# Designing a minibinder for a C-type lysozyme inhibitor domain

The target was a C-type lysozyme inhibitor domain-containing protein from Paracoccaceae.

Target sequence: MRYLLLSLLLATPALAESQRDGFTCAVLRSCDLQGTCTEGGEGFDLAFLGGGLEVAMNGDHLSPVYDGVLQTAAWESAGRIYQLRFTGDGAGLLTASPVEGSADEAALMTIHCSPE

Starting minibinder: DLEREIRFHFLMAVLGGSREIRKELKRIAEEGIENPELPEEYRRLLRELYENTRAFFEQDEEAEEAER

Predicted complex (target, then binder):
Amino acid sequence: MRYLLLSLLLATPALAESQRDGFTCAVLRSCDLQGTCTEGGEGFDLAFLGGGLEVAMNGDHLSPVYDGVLQTAAWESAGRIYQLRFTGDGAGLLTASPVEGSADEAALMTIHCSPE
Amino acid sequence: DLEREIRFHFLMAVLGGSREIRKELKRIAEEGIENPELPEEYRRLLRELYENTRAFFEQDEEAEEAER
């Protein structure tokens, strides 16, 4: 009997269904509340997997909350709350604020996501 | 290549588009997946895009039901 070949057939559909559409998201500009802006910054990854959205940031792999009416994704990483509003064609506006502490530590960033 | 460009624009339109745009993207994918006049590679691409974004379409539908 050829049960080894049957086992291989059963495994292949699961691999095909785990396709990932990944994007590298770069920070183009970052400004603080004092009006000081810098070019660039530490980026993050965005991916479509399993029918939904994943974010990879600071070594974390996260499933953000997404709201289609507000066109916004939100997540927490490394003590900060991030909110990303997609503005079209891979561009976005990202805010970061501390989970605990002063809102004066908030930052506003422009970002661009491109295919991995 | 054309498939990569379609993939980028579809996915970014899902994220940054209105609910109406996502409805149209959903319709295009659902109809294209079953359209025998499309080459198999494009039907496969649309199936992948649909499967990778279905949570977004489901969220829109739930929101519309809640709003009636």

All structures and binding effects described here were predicted by computer, not measured in a laboratory.

1. Next to the starting binder, the mutant with serine in place of Phe8, phenylalanine in place of Leu15 and glycine in place of Ser18 was predicted to bind far better. At the end of the first helix, Leu15 had rested on the target's Phe48, Leu53 and Phe86. The larger ring also reached the target's Tyr66, Ala73 and Leu84, probably filling this hydrophobic patch more fully. Ser8 gave up most of Phe8's packing, and loop position 18 still only grazed the target. No replacement could be credited alone, and all three passed into the working design.

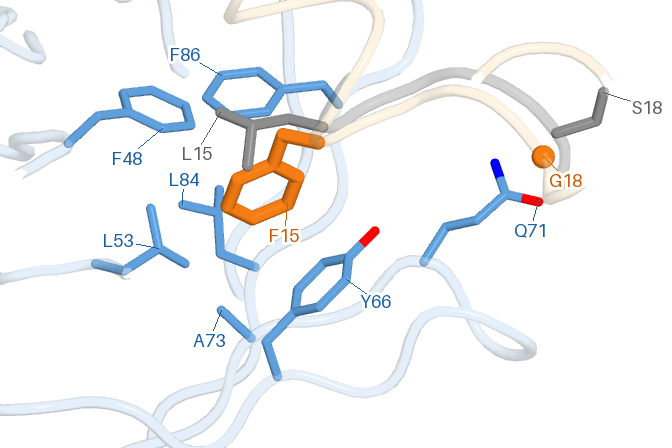
Phenylalanine in place of Leu15 and glycine in place of Ser18 near the target's Phe48, Tyr66, Gln71 and Phe86, with old side chains gray, new ones orange and target residues blue. The close-ups each come from a single predicted structure, whose polar contacts are dashed; the text goes by what most predictions agree on, which may be fewer bonds.

2. With lysine in place of Arg4, leucine in place of Phe15 and alanine in place of Glu62, the predicted bond with the target was much weaker than in the working design. Leucine no longer reached the target's Ala73 and Leu84, the likeliest cost. Lys4, in the first helix, lost a hydrogen bond to the backbone of the target's Pro115, while position 62 had no steady contact either way.

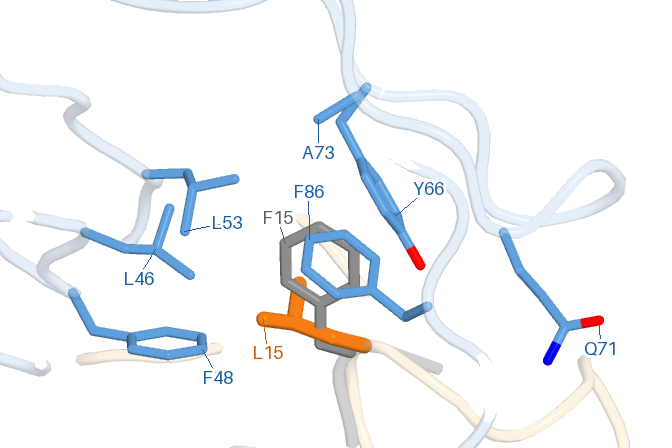
Leucine in place of Phe15, among the target's Phe48, Leu53, Tyr66, Ala73 and Phe86.

3. The mutant with histidine in place of Gly16, lysine in place of Leu49 and serine in place of Asn52 was dropped, as it was predicted to bind far worse. No reliable binding pose emerged. Asn52, in the third helix, had hydrogen-bonded to the target's Asp21 and the backbone of its Gln19 and Phe48, a span serine may be too short to cover. Histidine also added bulk where the binder's backbone had met the target's Gln71.

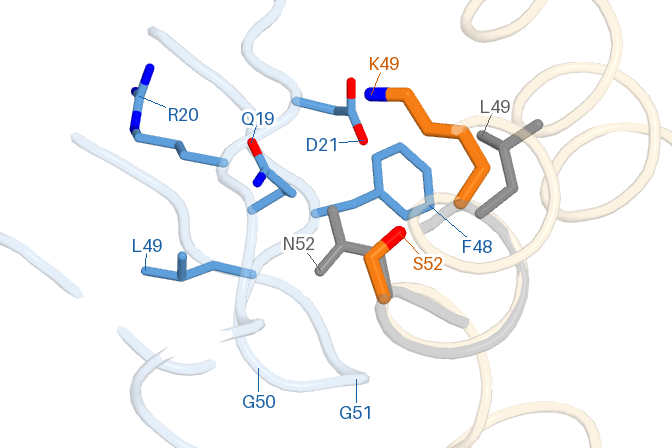
Serine in place of Asn52 and lysine in place of Leu49, laid onto the earlier pose near the target's Gln19, Asp21 and Phe48.

4. For phenylalanine in place of Arg22 and serine in place of Asn52, the computed outcome was a binder likely much looser than the working design. Again the pose was uncertain. From the second helix, Arg22 had hydrogen-bonded to the target's Tyr66 and the backbone of its Gly68, which a phenyl ring cannot do. Ser52 had now appeared in both mutants without a clear pose, though never alone.

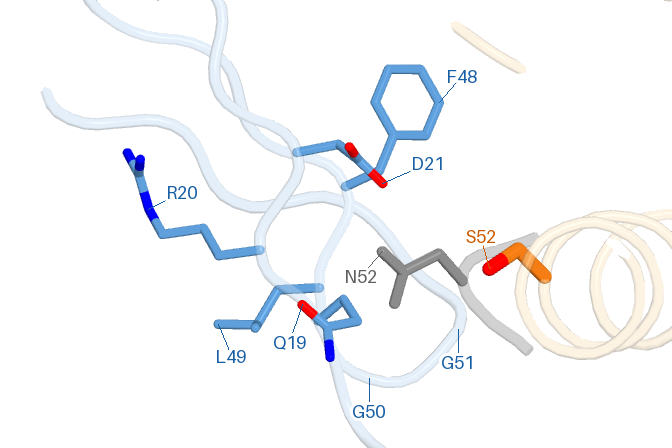
Serine in place of Asn52, laid onto the earlier pose beside the target's Gln19, Asp21 and Phe48.

5. Compared with the working design, the mutant with proline in place of Leu11 and glycine in place of Phe56 was predicted to bind far worse. It took a different pose, with neither position in steady contact. Leu11 had covered the target's Asp21, Phe23 and Phe48, and Phe56, in the third helix, its Phe48, Gly52, Leu53 and Tyr66. Besides removing hydrophobic surface, proline and glycine both tend to destabilize helices.

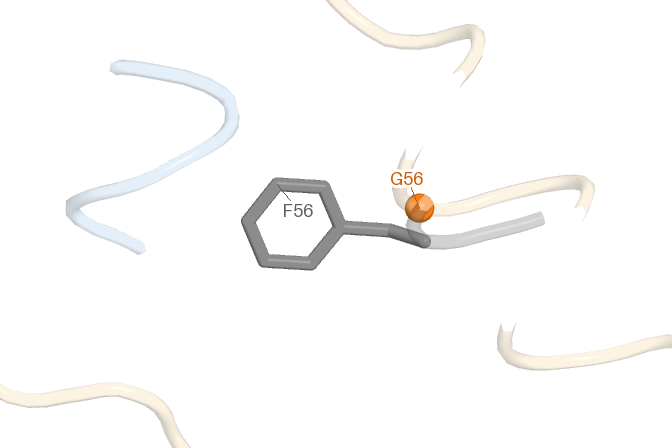
Glycine in place of Phe56, with the old binder laid onto the new pose and no target residue close enough to draw.

6. With arginine in place of His9, valine in place of Tyr42 and glycine in place of Ala55, the modelled bond was stronger than in the working design. Position 9, in the first helix, turned a hydrogen bond with the target's Asp89 into a salt bridge. Gly55 kept its backbone bond to the target's Gly51, and the binder's Asn52 gained one to the backbone of the target's Gly50, perhaps because glycine let that loop nestle closer. Position 42 made no steady contact. All three replacements were carried forward.

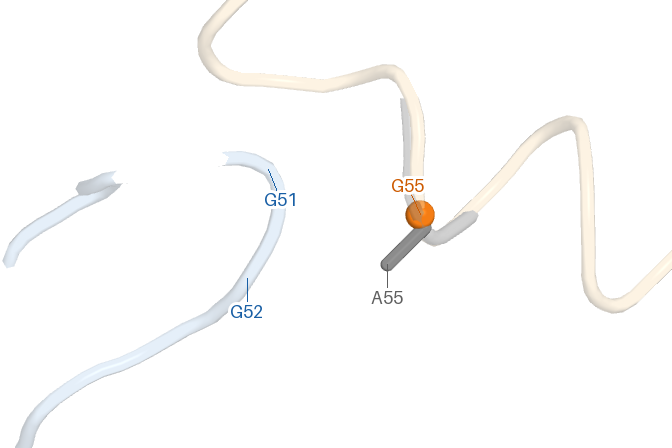
Glycine in place of Ala55, next to the target's Gly51 and Gly52.

7. The mutant with glutamine in place of Arg9, alanine in place of Gly17 and glutamine in place of Arg44 was set aside, with far worse predicted binding. Neutral Gln9 lost the salt bridge to the target's Asp89, and Ala17 lost the backbone hydrogen bond to its Gln71. The binder's loop may need a conformation that comes easily only to glycine. Position 44 stayed out of steady contact.

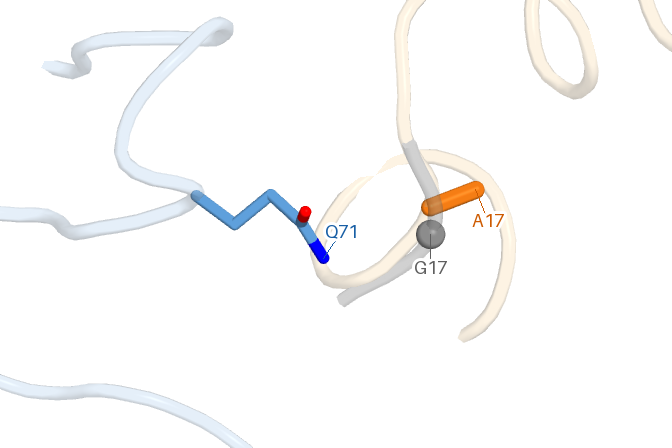
Alanine in place of Gly17, beside the target's Gln71.

8. Proline in place of Leu11, glutamine in place of Asn52 and glutamate in place of Gln59 gave a binder expected to be much looser than the working design. It had no dependable pose. Proline could have kinked the first helix, and the longer Gln52 could have misplaced its amide. Gln59, in the third helix, had hydrogen-bonded to the backbone of the target's Tyr66 and Gly68, and charged glutamate cannot donate such bonds.

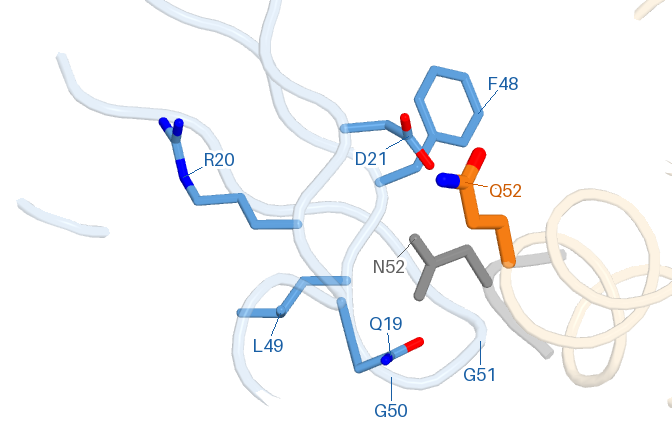
Glutamine in place of Asn52, laid onto the earlier pose near the target's Gln19, Asp21, Phe48 and Gly50.

9. Against the working design, the mutant with asparagine in place of Arg4, serine in place of Arg7 and lysine in place of Arg19 was predicted to bind far worse. Its pose was unresolved. Arg7, in the first helix, had formed a salt bridge with the target's Asp21, and Arg4 had reached the backbone of its Pro115 and Glu116. Short, neutral side chains probably could do neither job. The binder's Arg19 had only brushed the target.

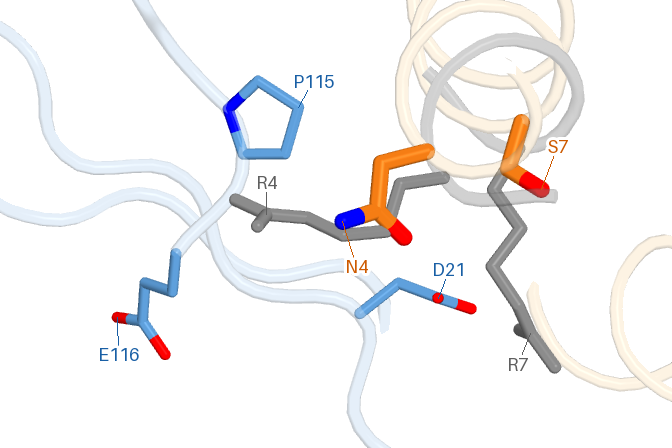
Asparagine in place of Arg4 and serine in place of Arg7, laid onto the earlier pose by the target's Asp21, Pro115 and Glu116.

10. With methionine in place of Arg4, tyrosine in place of Asn52 and asparagine in place of Thr53, the predicted bond was much weaker than in the working design. The binder docked differently: Met4 moved to the target's Gly50, Tyr52 lay against its Tyr66 and Gly68, and Asn53 made only glancing contact. The bulky ring may not have fitted Asn52's polar niche, and the new contacts apparently did not compensate.

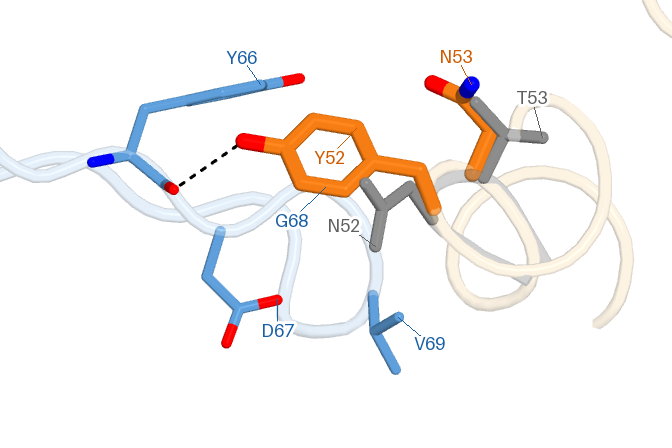
Tyrosine in place of Asn52 and asparagine in place of Thr53 near the target's Tyr66 to Val69, with the old binder laid onto the new pose.

11. The mutant with leucine in place of Phe15, arginine in place of Lys26 and alanine in place of Gln59 was discarded, with far worse computed binding. Leucine stopped packing against the target's Tyr66, Ala73 and Leu84, and Ala59 lost glutamine's hold on the target's Tyr66 and Gly68. Hydrogen bonds from the binder's Gly17 and Asn52 also disappeared, while position 26 remained clear of the interface. Leu15 again seemed too small.

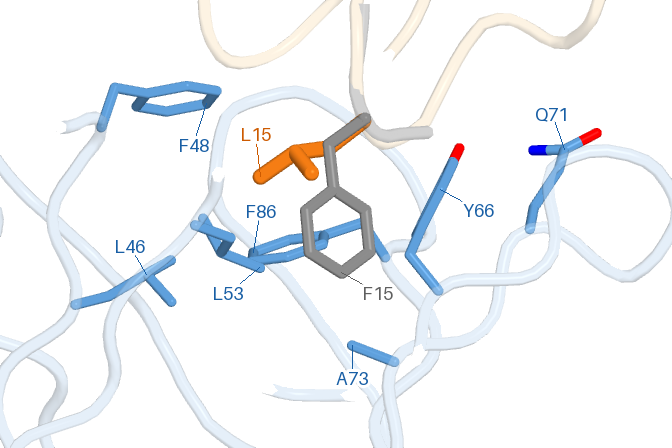
Leucine in place of Phe15, facing the target's Phe48, Leu53, Tyr66, Ala73 and Phe86.

12. For lysine in place of Arg7, asparagine in place of Gly16 and alanine in place of Gly18, the prediction was a much looser binder than the working design. Lys7 kept the salt bridge to the target's Asp21, but Asn16 traded the backbone bond to the target's Gln71 for packing on its Phe86. The pose shifted, and the binder's Arg9 lost its salt bridge. Adding side chains to this glycine-rich turn may have nudged the binder out of position.

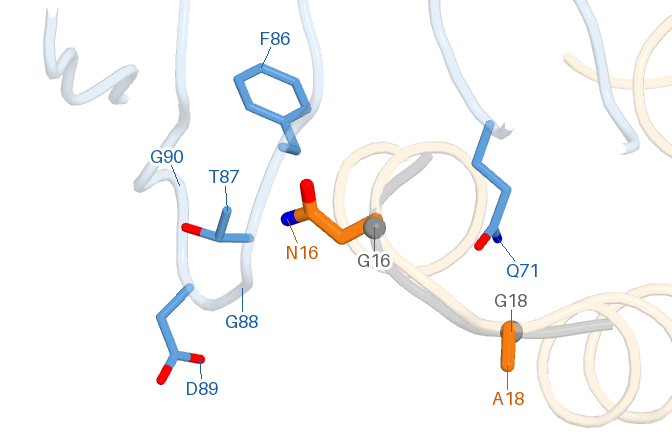
Asparagine in place of Gly16 and alanine in place of Gly18 near the target's Gln71, Phe86 and Asp89, with the old binder laid onto the new pose.

13. Next to the working design, the mutant with tyrosine in place of Ser8, aspartate in place of Arg9 and tyrosine in place of Asn52 was predicted to bind far worse. No convincing pose was found. Asp9 could have repelled the target's Asp89, and Tyr52 removed the well-connected amide. Tyr8 added bulk where serine had come to sit against the target's Phe23 and Pro115.

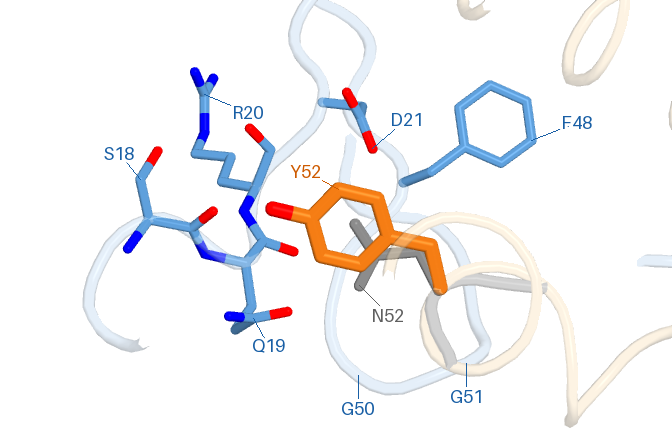
Tyrosine in place of Asn52, laid onto the earlier pose among the target's Gln19, Asp21, Phe48 and Gly50.

14. With tyrosine in place of Val42 and glutamate in place of both Asn52 and Gln59, the modelled bond was much weaker than in the working design. The pose was again unreliable. Both glutamates replaced hydrogen-bond donors that had faced the target's backbone, and Glu52 would have brought negative charge close to the target's Asp21. Tyr42 merely restored the starting residue at a position outside the interface.

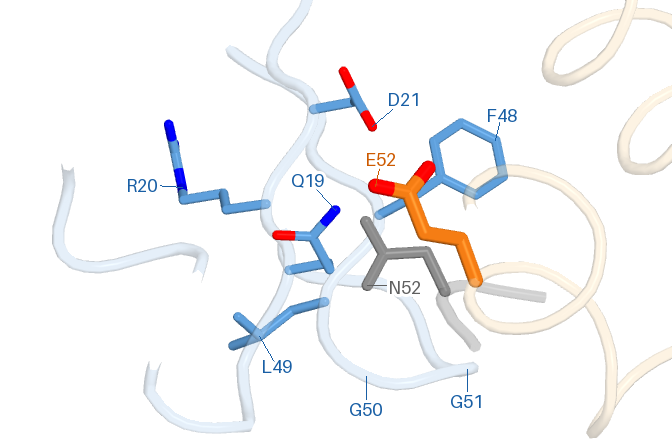
Glutamate in place of Asn52, near the target's Gln19, Asp21, Phe48 and Gly50.

15. The mutant with lysine in place of Arg4 and methionine in place of Leu45 was a keeper, predicted to bind better, and became the working design. Lys4 still lay against the target's Pro115 and bonded to the backbone of its Glu116, but lost arginine's bond to that proline's backbone. Met45, in the third helix, made no steady contact, and the binder's Asn52 gained packing on the target's Leu49. These small changes did not clearly explain the gain, but the result suggested that Lys4 had not been the main problem in mutant 2.

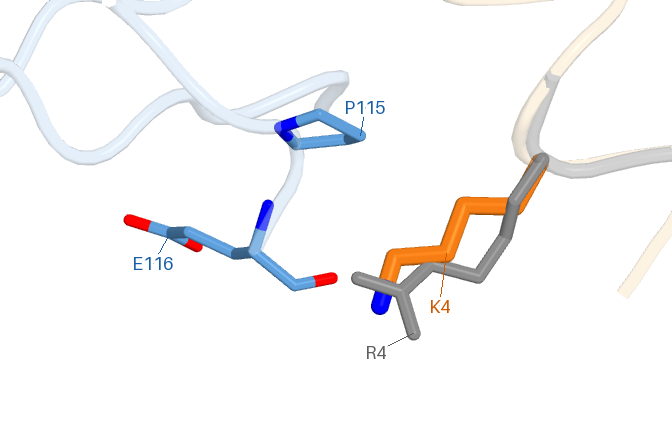
Lysine in place of Arg4, beside the target's Pro115 and Glu116.

16. Leucine in place of Val14, tyrosine in place of Phe56 and arginine in place of Gln59 gave a binder expected to be much looser than the working design. No pose could be trusted. Tyr56 may have pushed a polar hydroxyl into the hydrophobic patch around the target's Phe48 and Leu53, and Arg59 may have been too long to reproduce glutamine's bonds. Val14, in the first helix, had only skimmed the target's Tyr66.

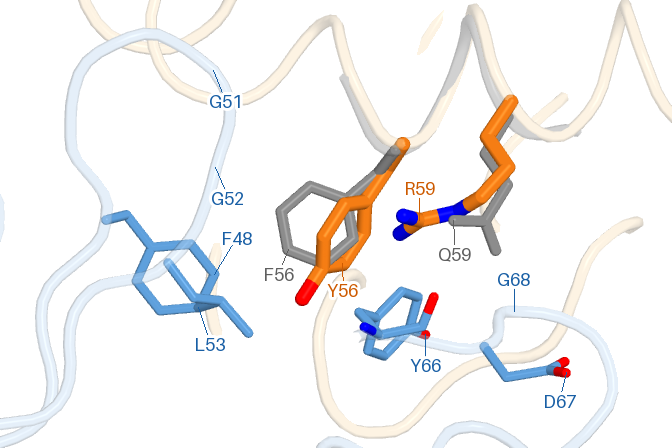
Tyrosine in place of Phe56 and arginine in place of Gln59, laid onto the earlier pose by the target's Phe48, Leu53, Tyr66 and Gly68.

17. Compared with the working design, the mutant with lysine in place of Arg7 and tryptophan in place of Phe15 was predicted to bind far worse. The contacts did not explain this. Lys7 retained the salt bridge, and Trp15 kept phenylalanine's partners while adding the target's Leu46 and a hydrogen bond to the backbone of its Gln71. The larger ring may have crowded the patch, or lysine may have been a poorer partner for the target's Asp21.

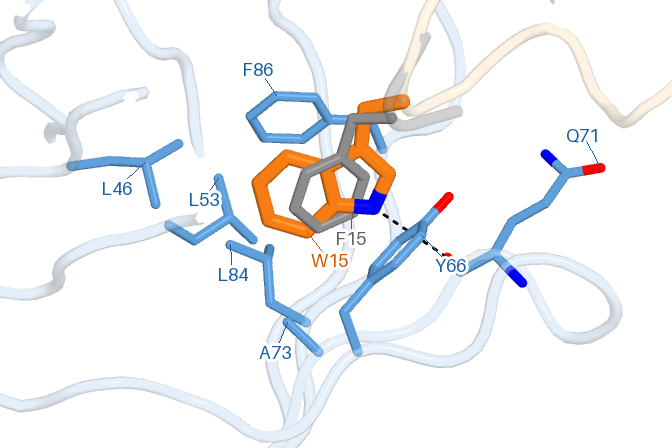
Tryptophan in place of Phe15, among the target's Leu46, Leu53, Tyr66, Gln71, Leu84 and Phe86.

18. With glutamate in place of Arg7 and isoleucine in place of Val14, the predicted bond was much weaker than in the working design. The mutant had no well-defined pose. Reversing the charge opposite the target's Asp21 probably turned attraction into repulsion, a likelier cause than the modest enlargement at position 14.

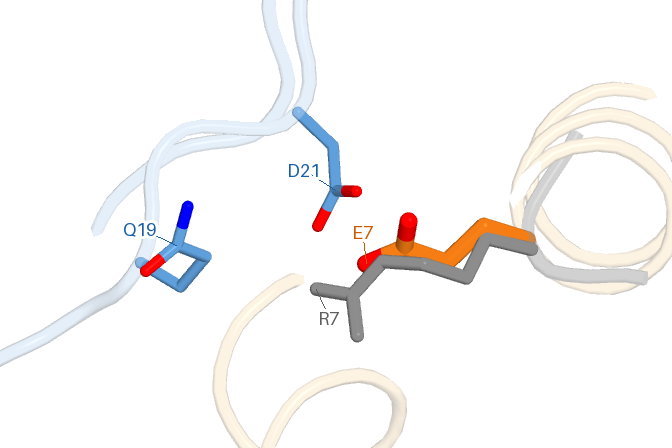
Glutamate in place of Arg7, laid onto the earlier pose near the target's Gln19 and Asp21.

19. The mutant with lysine in place of Arg7, lysine in place of Glu48 and methionine in place of Gln59 was dropped, with worse predicted binding. Lys7 kept its salt bridge to the target's Asp21, and Lys48, in the third helix, added another. Met59, however, only packed against the target's Tyr66 and Gly68, without glutamine's hydrogen bonds. The binder's Gly16 and Gly17 also let go of the target's Gln71. The extra charge pairing apparently did not offset these losses.

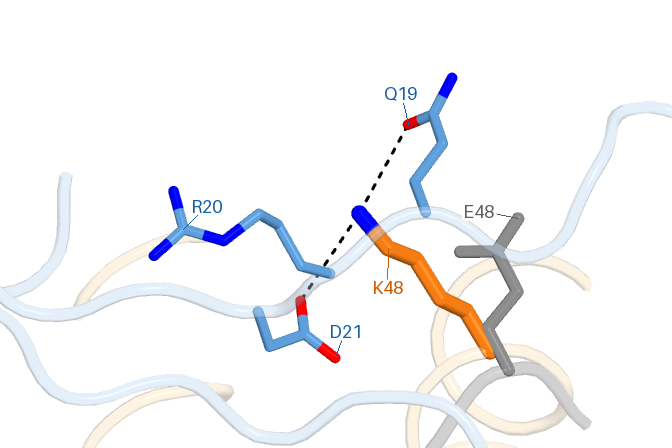
Lysine in place of Glu48, beside the target's Gln19, Arg20 and Asp21.

The best design overall was mutant 15, which combined the replacements from mutants 1, 6 and 15. It had a confidently modelled interface and was predicted to bind far better than the starting binder.

Final minibinder: DLEKEIRSRFLMAVFGGGREIRKELKRIAEEGIENPELPEEVRRMLRELYENTRGFFEQDEEAEEAER

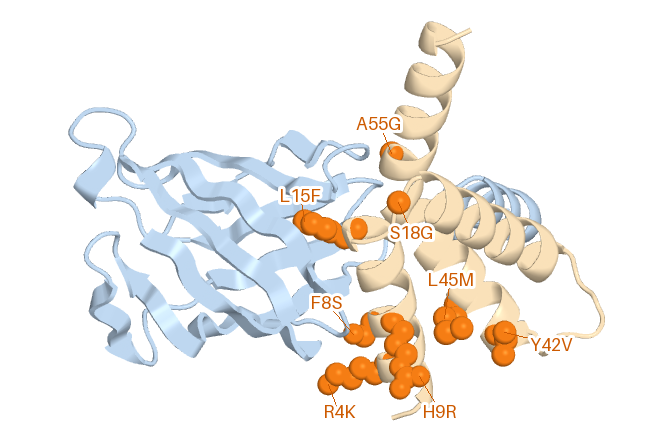
The whole final complex, with the target pale blue, the binder pale orange and side chains that differ from the start as orange spheres.

Because replacements always came in groups, lessons about single positions remained inferences. The predictions favored a hydrophobic core of the binder's Leu11, Met12, Phe15 and Phe56, laid across the target's strands at Phe23, Phe48, Leu53, Tyr66 and Phe86. Phenylalanine looked like the best size at position 15, where mutants with leucine or tryptophan fared far worse.

Around that core, the predictions favored the binder's Asn52 and Gln59, whose amides bonded to the target's backbone, and its Arg22, which reached the target's Tyr66 and Gly68. They also favored arginine at binder position 7, opposite the target's Asp21, and a long basic side chain at position 4, by the target's C-terminus. Arg9 appeared helpful, although its salt bridge was not among the final design's steady contacts. Small residues suited the close approaches: the binder's Gly16 and Gly17 at the target's Gln71, and possibly its Ser8 and Gly55.

The predictions argued against proline in the first helix, side chains added to the glycine turn, loss of the ring at position 56, any of the tested replacements for Asn52 or Gln59, and acidic residues facing the target's Asp21 or Asp89.